User: The target is a DOMON-like domain-containing protein from Pseudomonadota, possibly a single domain of it: MTATSLILHPHPTTPCPAVRALAVDWAWVDTDTLRLDYRLDVELAALRIPLPAVMPSALDGLWRHTCFEAFIGVPDAPGYHEFNASPSGDFAAYVFAAERQRQMAATLPAPQVSCHTGGERPQLRLEIPRAALPAGQAWQLGLSAVIETVSGECSYFALAHPRPTPDFHARAGWTARLSL

The starting minibinder is: MKELEFKEIIELPDGTYDQTLKVGEEEDGSIKLFLSNIKYDKEGKQLSKSNNTFYFDNIEALKEEKEKAEDEEQKELIEKFIKLYEEYLKEKQ

Modelled complex:
Amino acid sequence: MTATSLILHPHPTTPCPAVRALAVDWAWVDTDTLRLDYRLDVELAALRIPLPAVMPSALDGLWRHTCFEAFIGVPDAPGYHEFNASPSGDFAAYVFAAERQRQMAATLPAPQVSCHTGGERPQLRLEIPRAALPAGQAWQLGLSAVIETVSGECSYFALAHPRPTPDFHARAGWTARLSL
Amino acid sequence: MKELEFKEIIELPDGTYDQTLKVGEEEDGSIKLFLSNIKYDKEGKQLSKSNNTFYFDNIEALKEEKEKAEDEEQKELIEKFIKLYEEYLKEKQ
Repeated sequence: MTATSLILHPHPTTPCPAVRALAVDWAWVDTDTLRLDYRLDVELAALRIPLPAVMPSALDGLWRHTCFEAFIGVPDAPGYHEFNASPSGDFAAYVFAAERQRQMAATLPAPQVSCHTGGERPQLRLEIPRAALPAGQAWQLGLSAVIETVSGECSYFALAHPRPTPDFHARAGWTARLSL
Repeated sequence: MKELEFKEIIELPDGTYDQTLKVGEEEDGSIKLFLSNIKYDKEGKQLSKSNNTFYFDNIEALKEEKEKAEDEEQKELIEKFIKLYEEYLKEKQ
């Protein structure tokens, strides 16, 4: 069933007044898909939002612009998977053996990205196949976002910020728990 | 008329992209655009899917976006939306 809304907070070193709130809901869609809904309460004109890509694809470096992210690991195991999603529809899915030790040859089933960049409240939906999660039945979940303003400045939002600079790979910041 | 759509299958060396464009209007007269892309491998297995909804105040704003586009593929995509919206306006009459 639907979990409670989780709140992402800007890192103290990168405040972002244009974003009044950033919330994420998560839920299982049947037993096969993890759905994450990132919802913004924001002064939209103050943000720089990537336009839809002509042919969305797997792409590195999405975090250089407005981007939504999920880090998923099994408790007491060092490995994890990272998923990034852009409002453009581009995405990334990475496998790590341990903090920042990316396994370059590993591939994962692609997540699905849906985005509303207009209207009253912009939203990005990231749907991750269960097969793309680390093997297990219970996970630690880290949620984060990079928000780029029209000035080109980026702010780093996450469930928690355990380090003095923004660092989404810091496992102490993955404070949500996910189970089947 | 709620919306008008255009579908295209883009052939790639390793599969296909099924692209759907839709256009319509909001009650305030703003233009609503929708872009869906589904990538398939050679065997027809879905590899990825993305959906994007975005809005423009009017046709002039959409034409300005086309002129700002940095590459020809993006310009062509915006032009397809412009043409589809112009067709939508004709069908709405």

Where do they meet?

Expert: The binder's fourth strand pairs with the target's backbone along V113, C115 and T117. Side chains from the binder's sheet and helices also meet a largely nonpolar target loop, L51 to P56, and the target's G89 and F91. All structures and outcomes here come from a structural model, so they are plausible predictions that have not been measured.

User: Each candidate mutates the baseline, the best design so far. What does N51W do?

Expert: It is predicted to be severely damaging. Binder N51, in the fourth strand, makes backbone hydrogen bonds with target V113 and C115 and rests against S114. With tryptophan, the binder has no reliable placement, perhaps because the large ring disturbs the pairing.

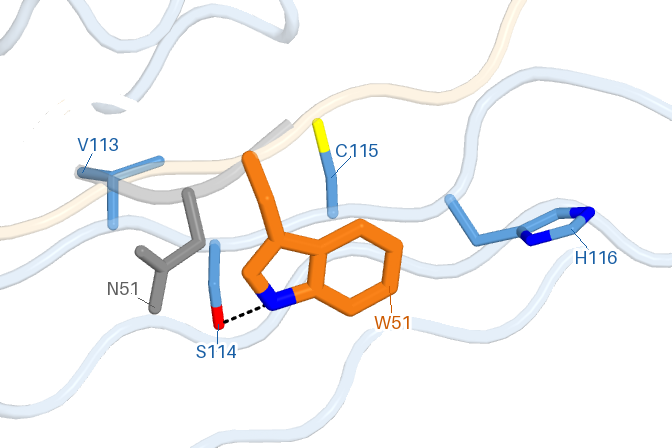
N51W beside target V113 to H116, with the old side chain gray, the new one orange and target residues blue. Dashes in these pictures mark polar contacts in a single prediction; only those that persist from model to model count as bonds in the text.

User: What about L77V, in the second helix?

Expert: This is predicted to diminish binding sharply. Binder L77 touches V54 in the target loop, and the mutant's position is uncertain. Valine is also nonpolar but may be too short to reach.

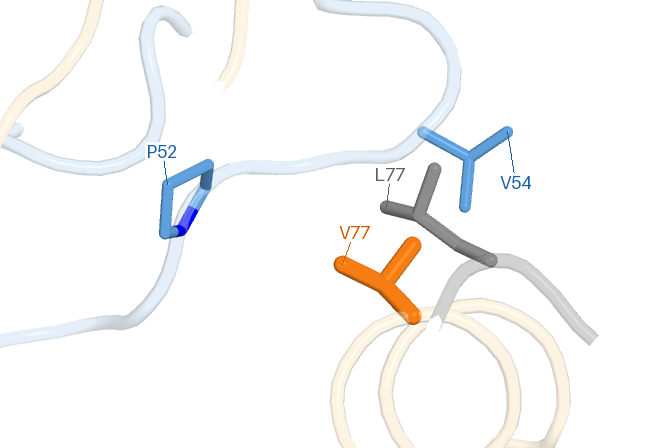
L77V with target P52 and V54.

User: And N37Q, in the third strand?

Expert: It is predicted to be very harmful. Binder N37 lies against target P56. Glutamine keeps the amide yet gives no dependable arrangement, suggesting that its extra length fits poorly.

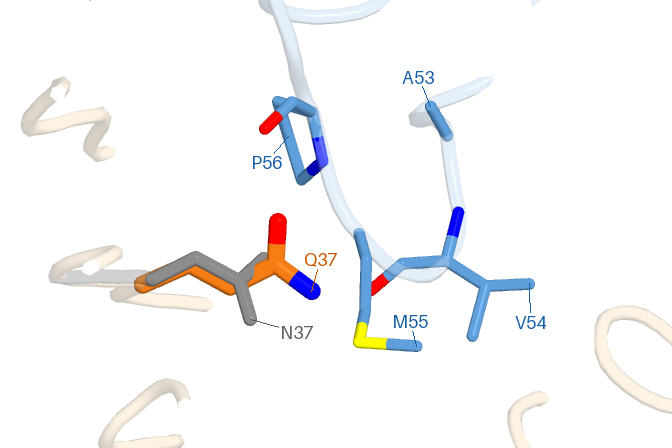
N37Q laid onto the baseline pose, beside target A53 to P56.

User: How does T53R fare?

Expert: The mutation is predicted to be damaging. Binder T53, in the fourth strand, hydrogen-bonds with target C115 and T117 and touches H116. Arginine keeps only the backbone pairing with C115. The binder shifts, its S48 leaving target F91 and its S50 leaving target P56 and G89. Threonine's preference for strands may help hold the alignment.

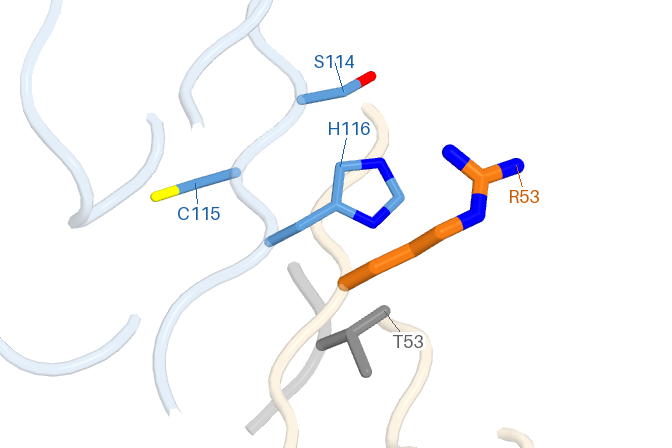
T53R with target S114, C115 and H116.

User: What happens with S50I?

Expert: Binding is predicted to diminish. Binder S50, also in the fourth strand, nestles against target P56 and G89. The isoleucine candidate cannot be placed with confidence, possibly because a branched, nonpolar group crowds that spot.

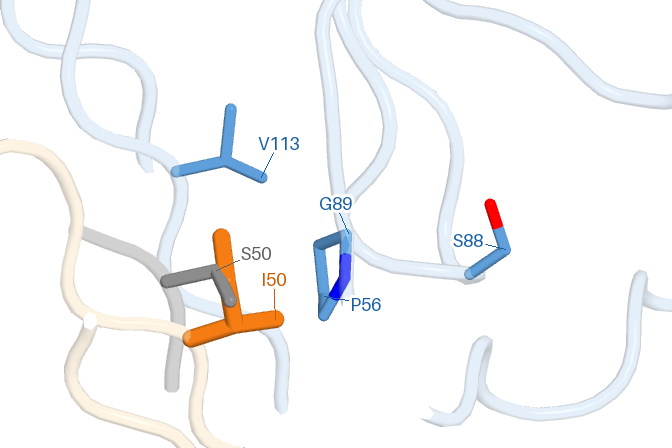
S50I among target P56, S88, G89 and V113.

User: And S50M?

Expert: Methionine is predicted to be highly damaging. Serine's fit against target P56 and G89 gives way to an uncertain pose, so flexibility apparently does not offset added bulk and a missing hydroxyl.

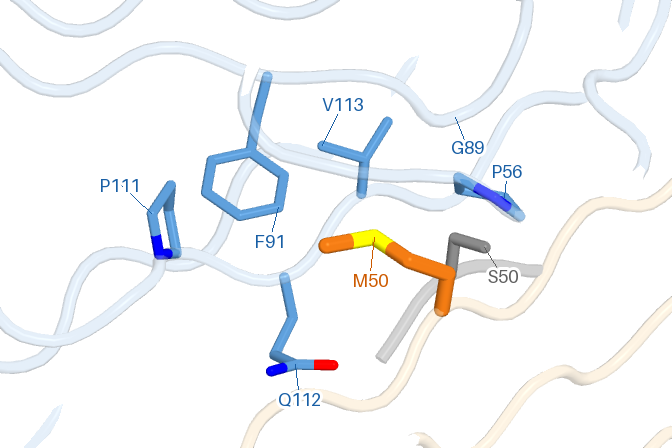
S50M with target P56, G89, F91 and P111 to V113.

User: What does Y17W do in the second strand?

Expert: It is predicted to be tolerated, with no clear gain, so the baseline stays. Both rings cover target M55 and P56, though tryptophan lacks tyrosine's hydrogen bond to the P56 backbone. Aromatic contact seems sufficient in this design.

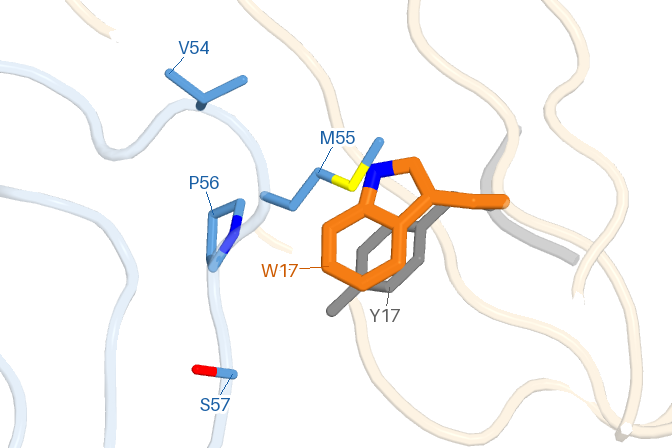
Y17W beside target V54 to S57.

User: How about N51I?

Expert: This candidate is predicted to be harmful. The pairing of binder N51 with target V113 and C115 is no longer reliably modelled. Isoleucine generally suits strands, so this result and the tryptophan one hint that a small polar residue belongs beside target S114.

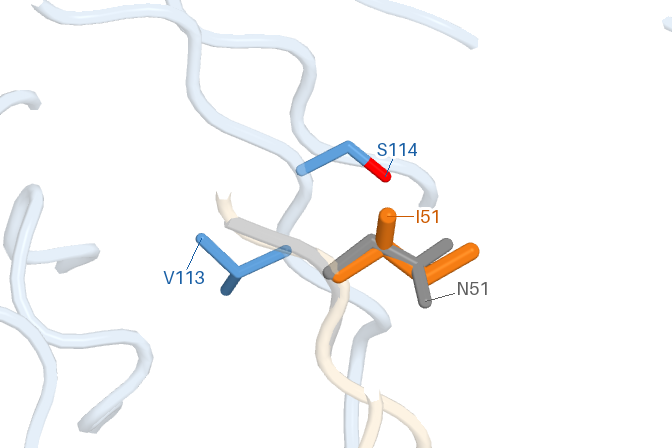
N51I superimposed on the baseline pose, with target V113 and S114.

User: And E65Y, in the first helix?

Expert: It is predicted to be harmless but no real improvement, and is not kept. Binder E65 touches target L51. Tyrosine retains that contact and reaches target T117, hydrogen-bonding to its backbone. The binder shifts: its L35 meets target P56, and its N37 and K39 meet target M55. Meanwhile, binder I10 leaves M55, N37 leaves P56, and Y17 loses its hydrogen bond. The gains and losses may cancel.

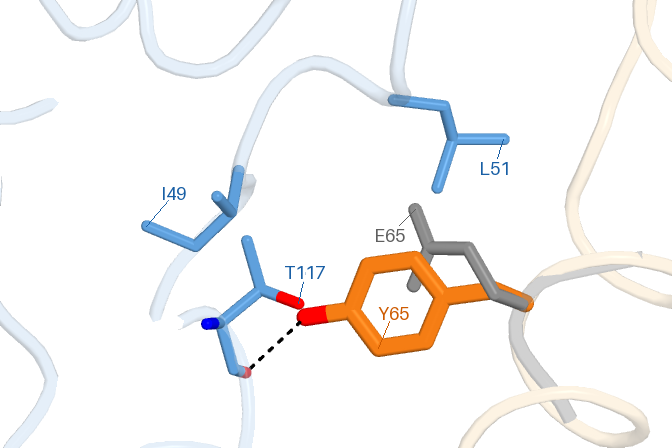
E65Y near target I49, L51 and T117, with the old binder laid onto the new pose.

User: What about S50L?

Expert: Leucine is predicted to diminish binding greatly, and leaves no trustworthy pose. As with isoleucine and methionine, a larger nonpolar side chain seems unsuited to serine's place against target P56 and G89.

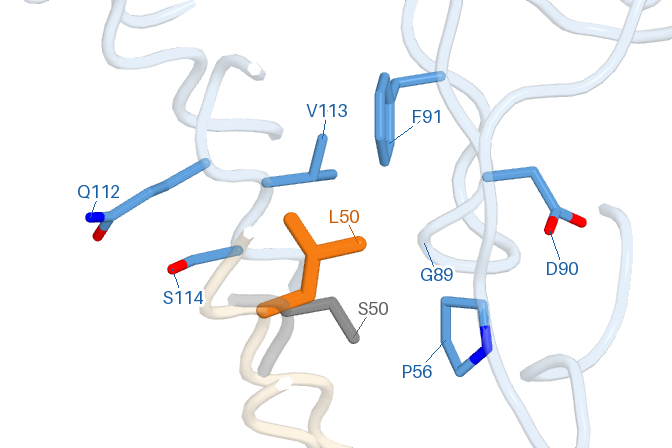
S50L laid onto the baseline pose, with target residues including P56, G89 and F91.

User: What does K49R do?

Expert: It is predicted to be damaging. Binder K49, in the fourth strand, lies along target Q112 and pairs with the V113 backbone. Arginine leaves the placement unresolved. Since the charge is conserved, shape may be the cause.

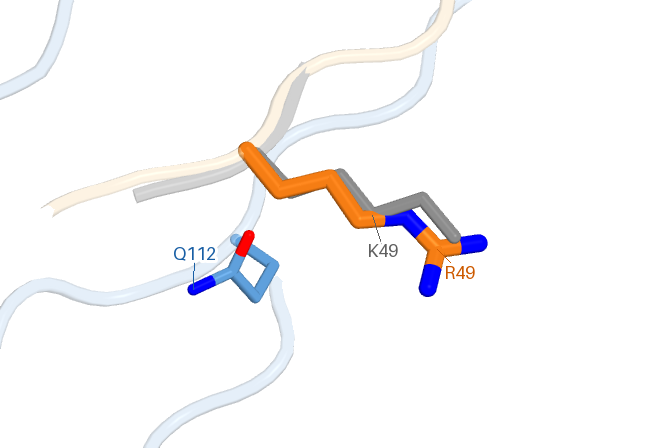
K49R beside target Q112.

User: And N52T?

Expert: This mutation is predicted to boost binding, and the candidate becomes the baseline. Threonine keeps asparagine's contact with target P52, while binder S50 gains a hydrogen bond to the target's G89 backbone. Compact and branched near the backbone, threonine may steady the fourth strand and position that serine.

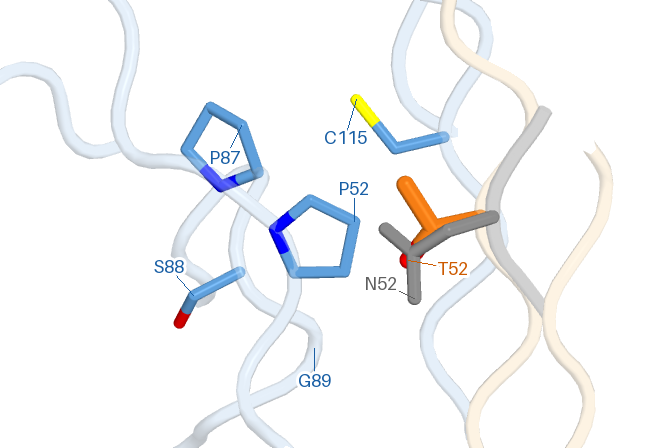
N52T among target P52, P87 to G89 and C115.

User: What about S30K, in the third strand?

Expert: It is predicted to be strongly advantageous and joins N52T in the baseline. Neither side chain touches the target consistently, and binder Y55 loses a contact with target G119, so the contacts do not explain the gain.

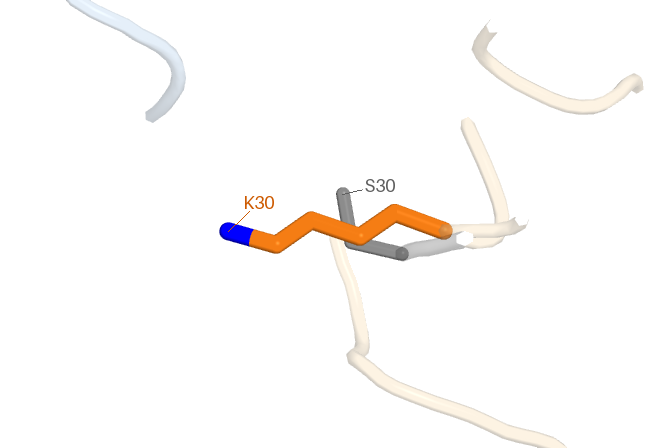
S30K, with no target residue close enough to draw.

User: How does Q19M fare?

Expert: A steep drop in binding is predicted. Binder Q19, in the second strand, hydrogen-bonds to the backbone of target V54, whereas methionine only grazes that residue. Binder T53 also loses a hydrogen bond to target T117. The amide probably secures the loop in a way a nonpolar side chain cannot.

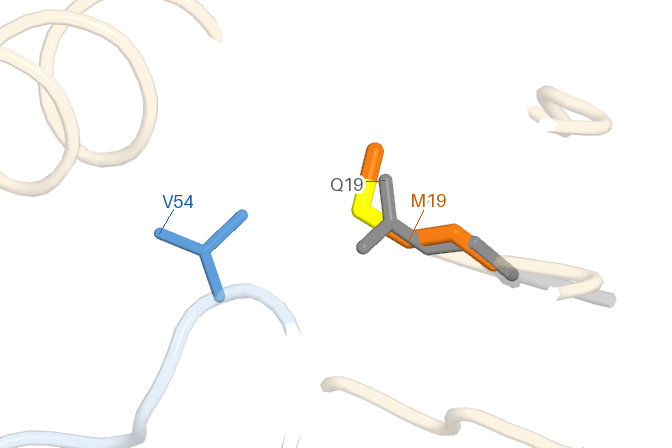
Q19M beside target V54.

User: And F54Y, in the fourth strand?

Expert: It is predicted to be very damaging. Binder F54 rests on target P52. Tyrosine also reaches target L51 and T117 and hydrogen-bonds to the P87 backbone, but binder T52 loses its contact with target P52. Accommodating the hydroxyl may cost more than the new contacts return.

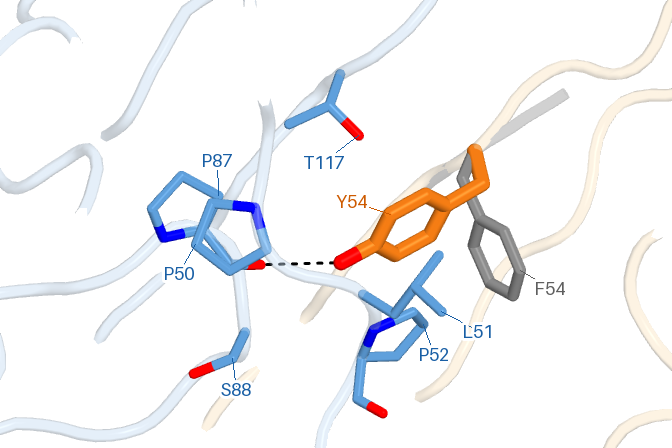
F54Y with target P50 to P52, P87, S88 and T117.

User: What does G15S do?

Expert: It is predicted to be helpful and is carried forward with N52T and S30K. Neither residue makes lasting contact with the target. Serine might stiffen the binder's second strand, but the contacts offer no explanation.

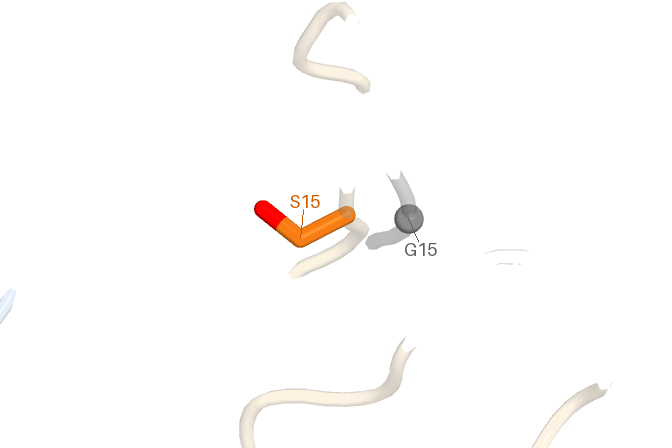
G15S, with no target residue near enough to show.

User: What happens with Y17W on this baseline?

Expert: Here it is predicted to be severely harmful. Binder Y17 touches target M55 and hydrogen-bonds to the P56 backbone, while tryptophan touches both without that bond. Binder S50 and T52 also lose their hydrogen bonds to the backbones of target G89 and P87. The starting design lacks those bonds, which may be why it tolerates the same mutation.

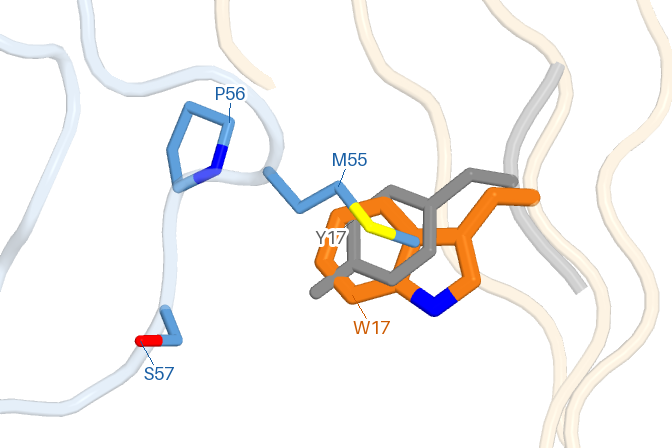
Y17W with target M55, P56 and S57.

User: And F54Y on this baseline?

Expert: Again it is predicted to diminish binding greatly. Either ring meets target P52, and binder Q74 gains contact with target L51, but binder T52 loses its hydrogen bond to the target's P87 backbone. In both candidates, tyrosine seems to interfere with the neighbouring threonine.

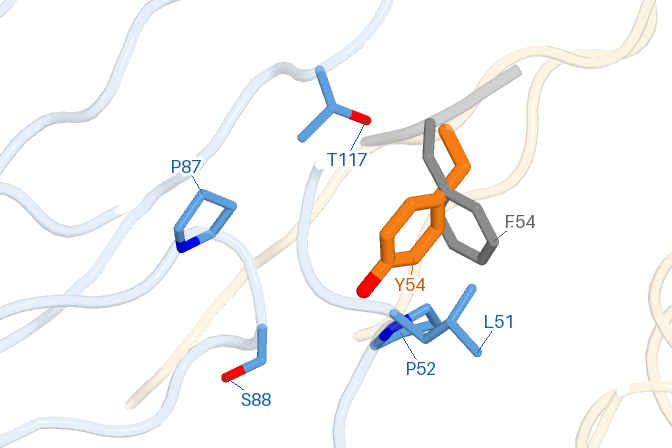
F54Y with target L51, P52, P87, S88 and T117.

User: Which design is best overall?

Expert: The one carrying G15S, S30K and N52T, which is predicted to bind far better than the start: MKELEFKEIIELPDSTYDQTLKVGEEEDGKIKLFLSNIKYDKEGKQLSKSNTTFYFDNIEALKEEKEKAEDEEQKELIEKFIKLYEEYLKEKQ

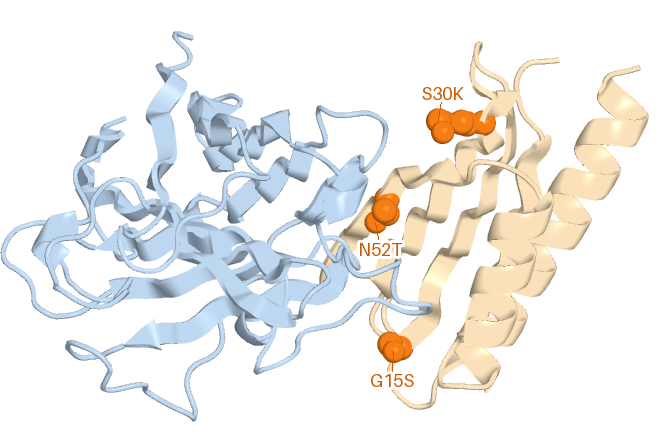
The final complex, with the target pale blue, the binder pale orange and the G15S, S30K and N52T side chains as orange spheres.

User: What does this target want from a binder?

Expert: The predictions favor a strand whose K49, N51 and T53 pair with target V113, C115 and T117. Between them, they favor small hydroxyl-bearing residues, binder S50 and T52, which hydrogen-bond to the backbones of target G89 and P87.

At the target's L51 to P56 loop, they favor nonpolar contact from binder I10, F54 and L77, with binder Y17, Q19, N37 and Q74 supplying hydrogen bonds to its backbone. Away from the interface, binder K30 and S15 are favored for uncertain reasons.

In the binder, they disfavor large nonpolar residues at 50 and 51, arginine at 49 or 53, a longer side chain at 37 and a shorter one at 77. They also disfavor methionine at 19, tyrosine at 54 and, in the final design, tryptophan at 17. Extra contacts alone do not raise predicted binding, and preserving the existing hydrogen bonds appears to matter more.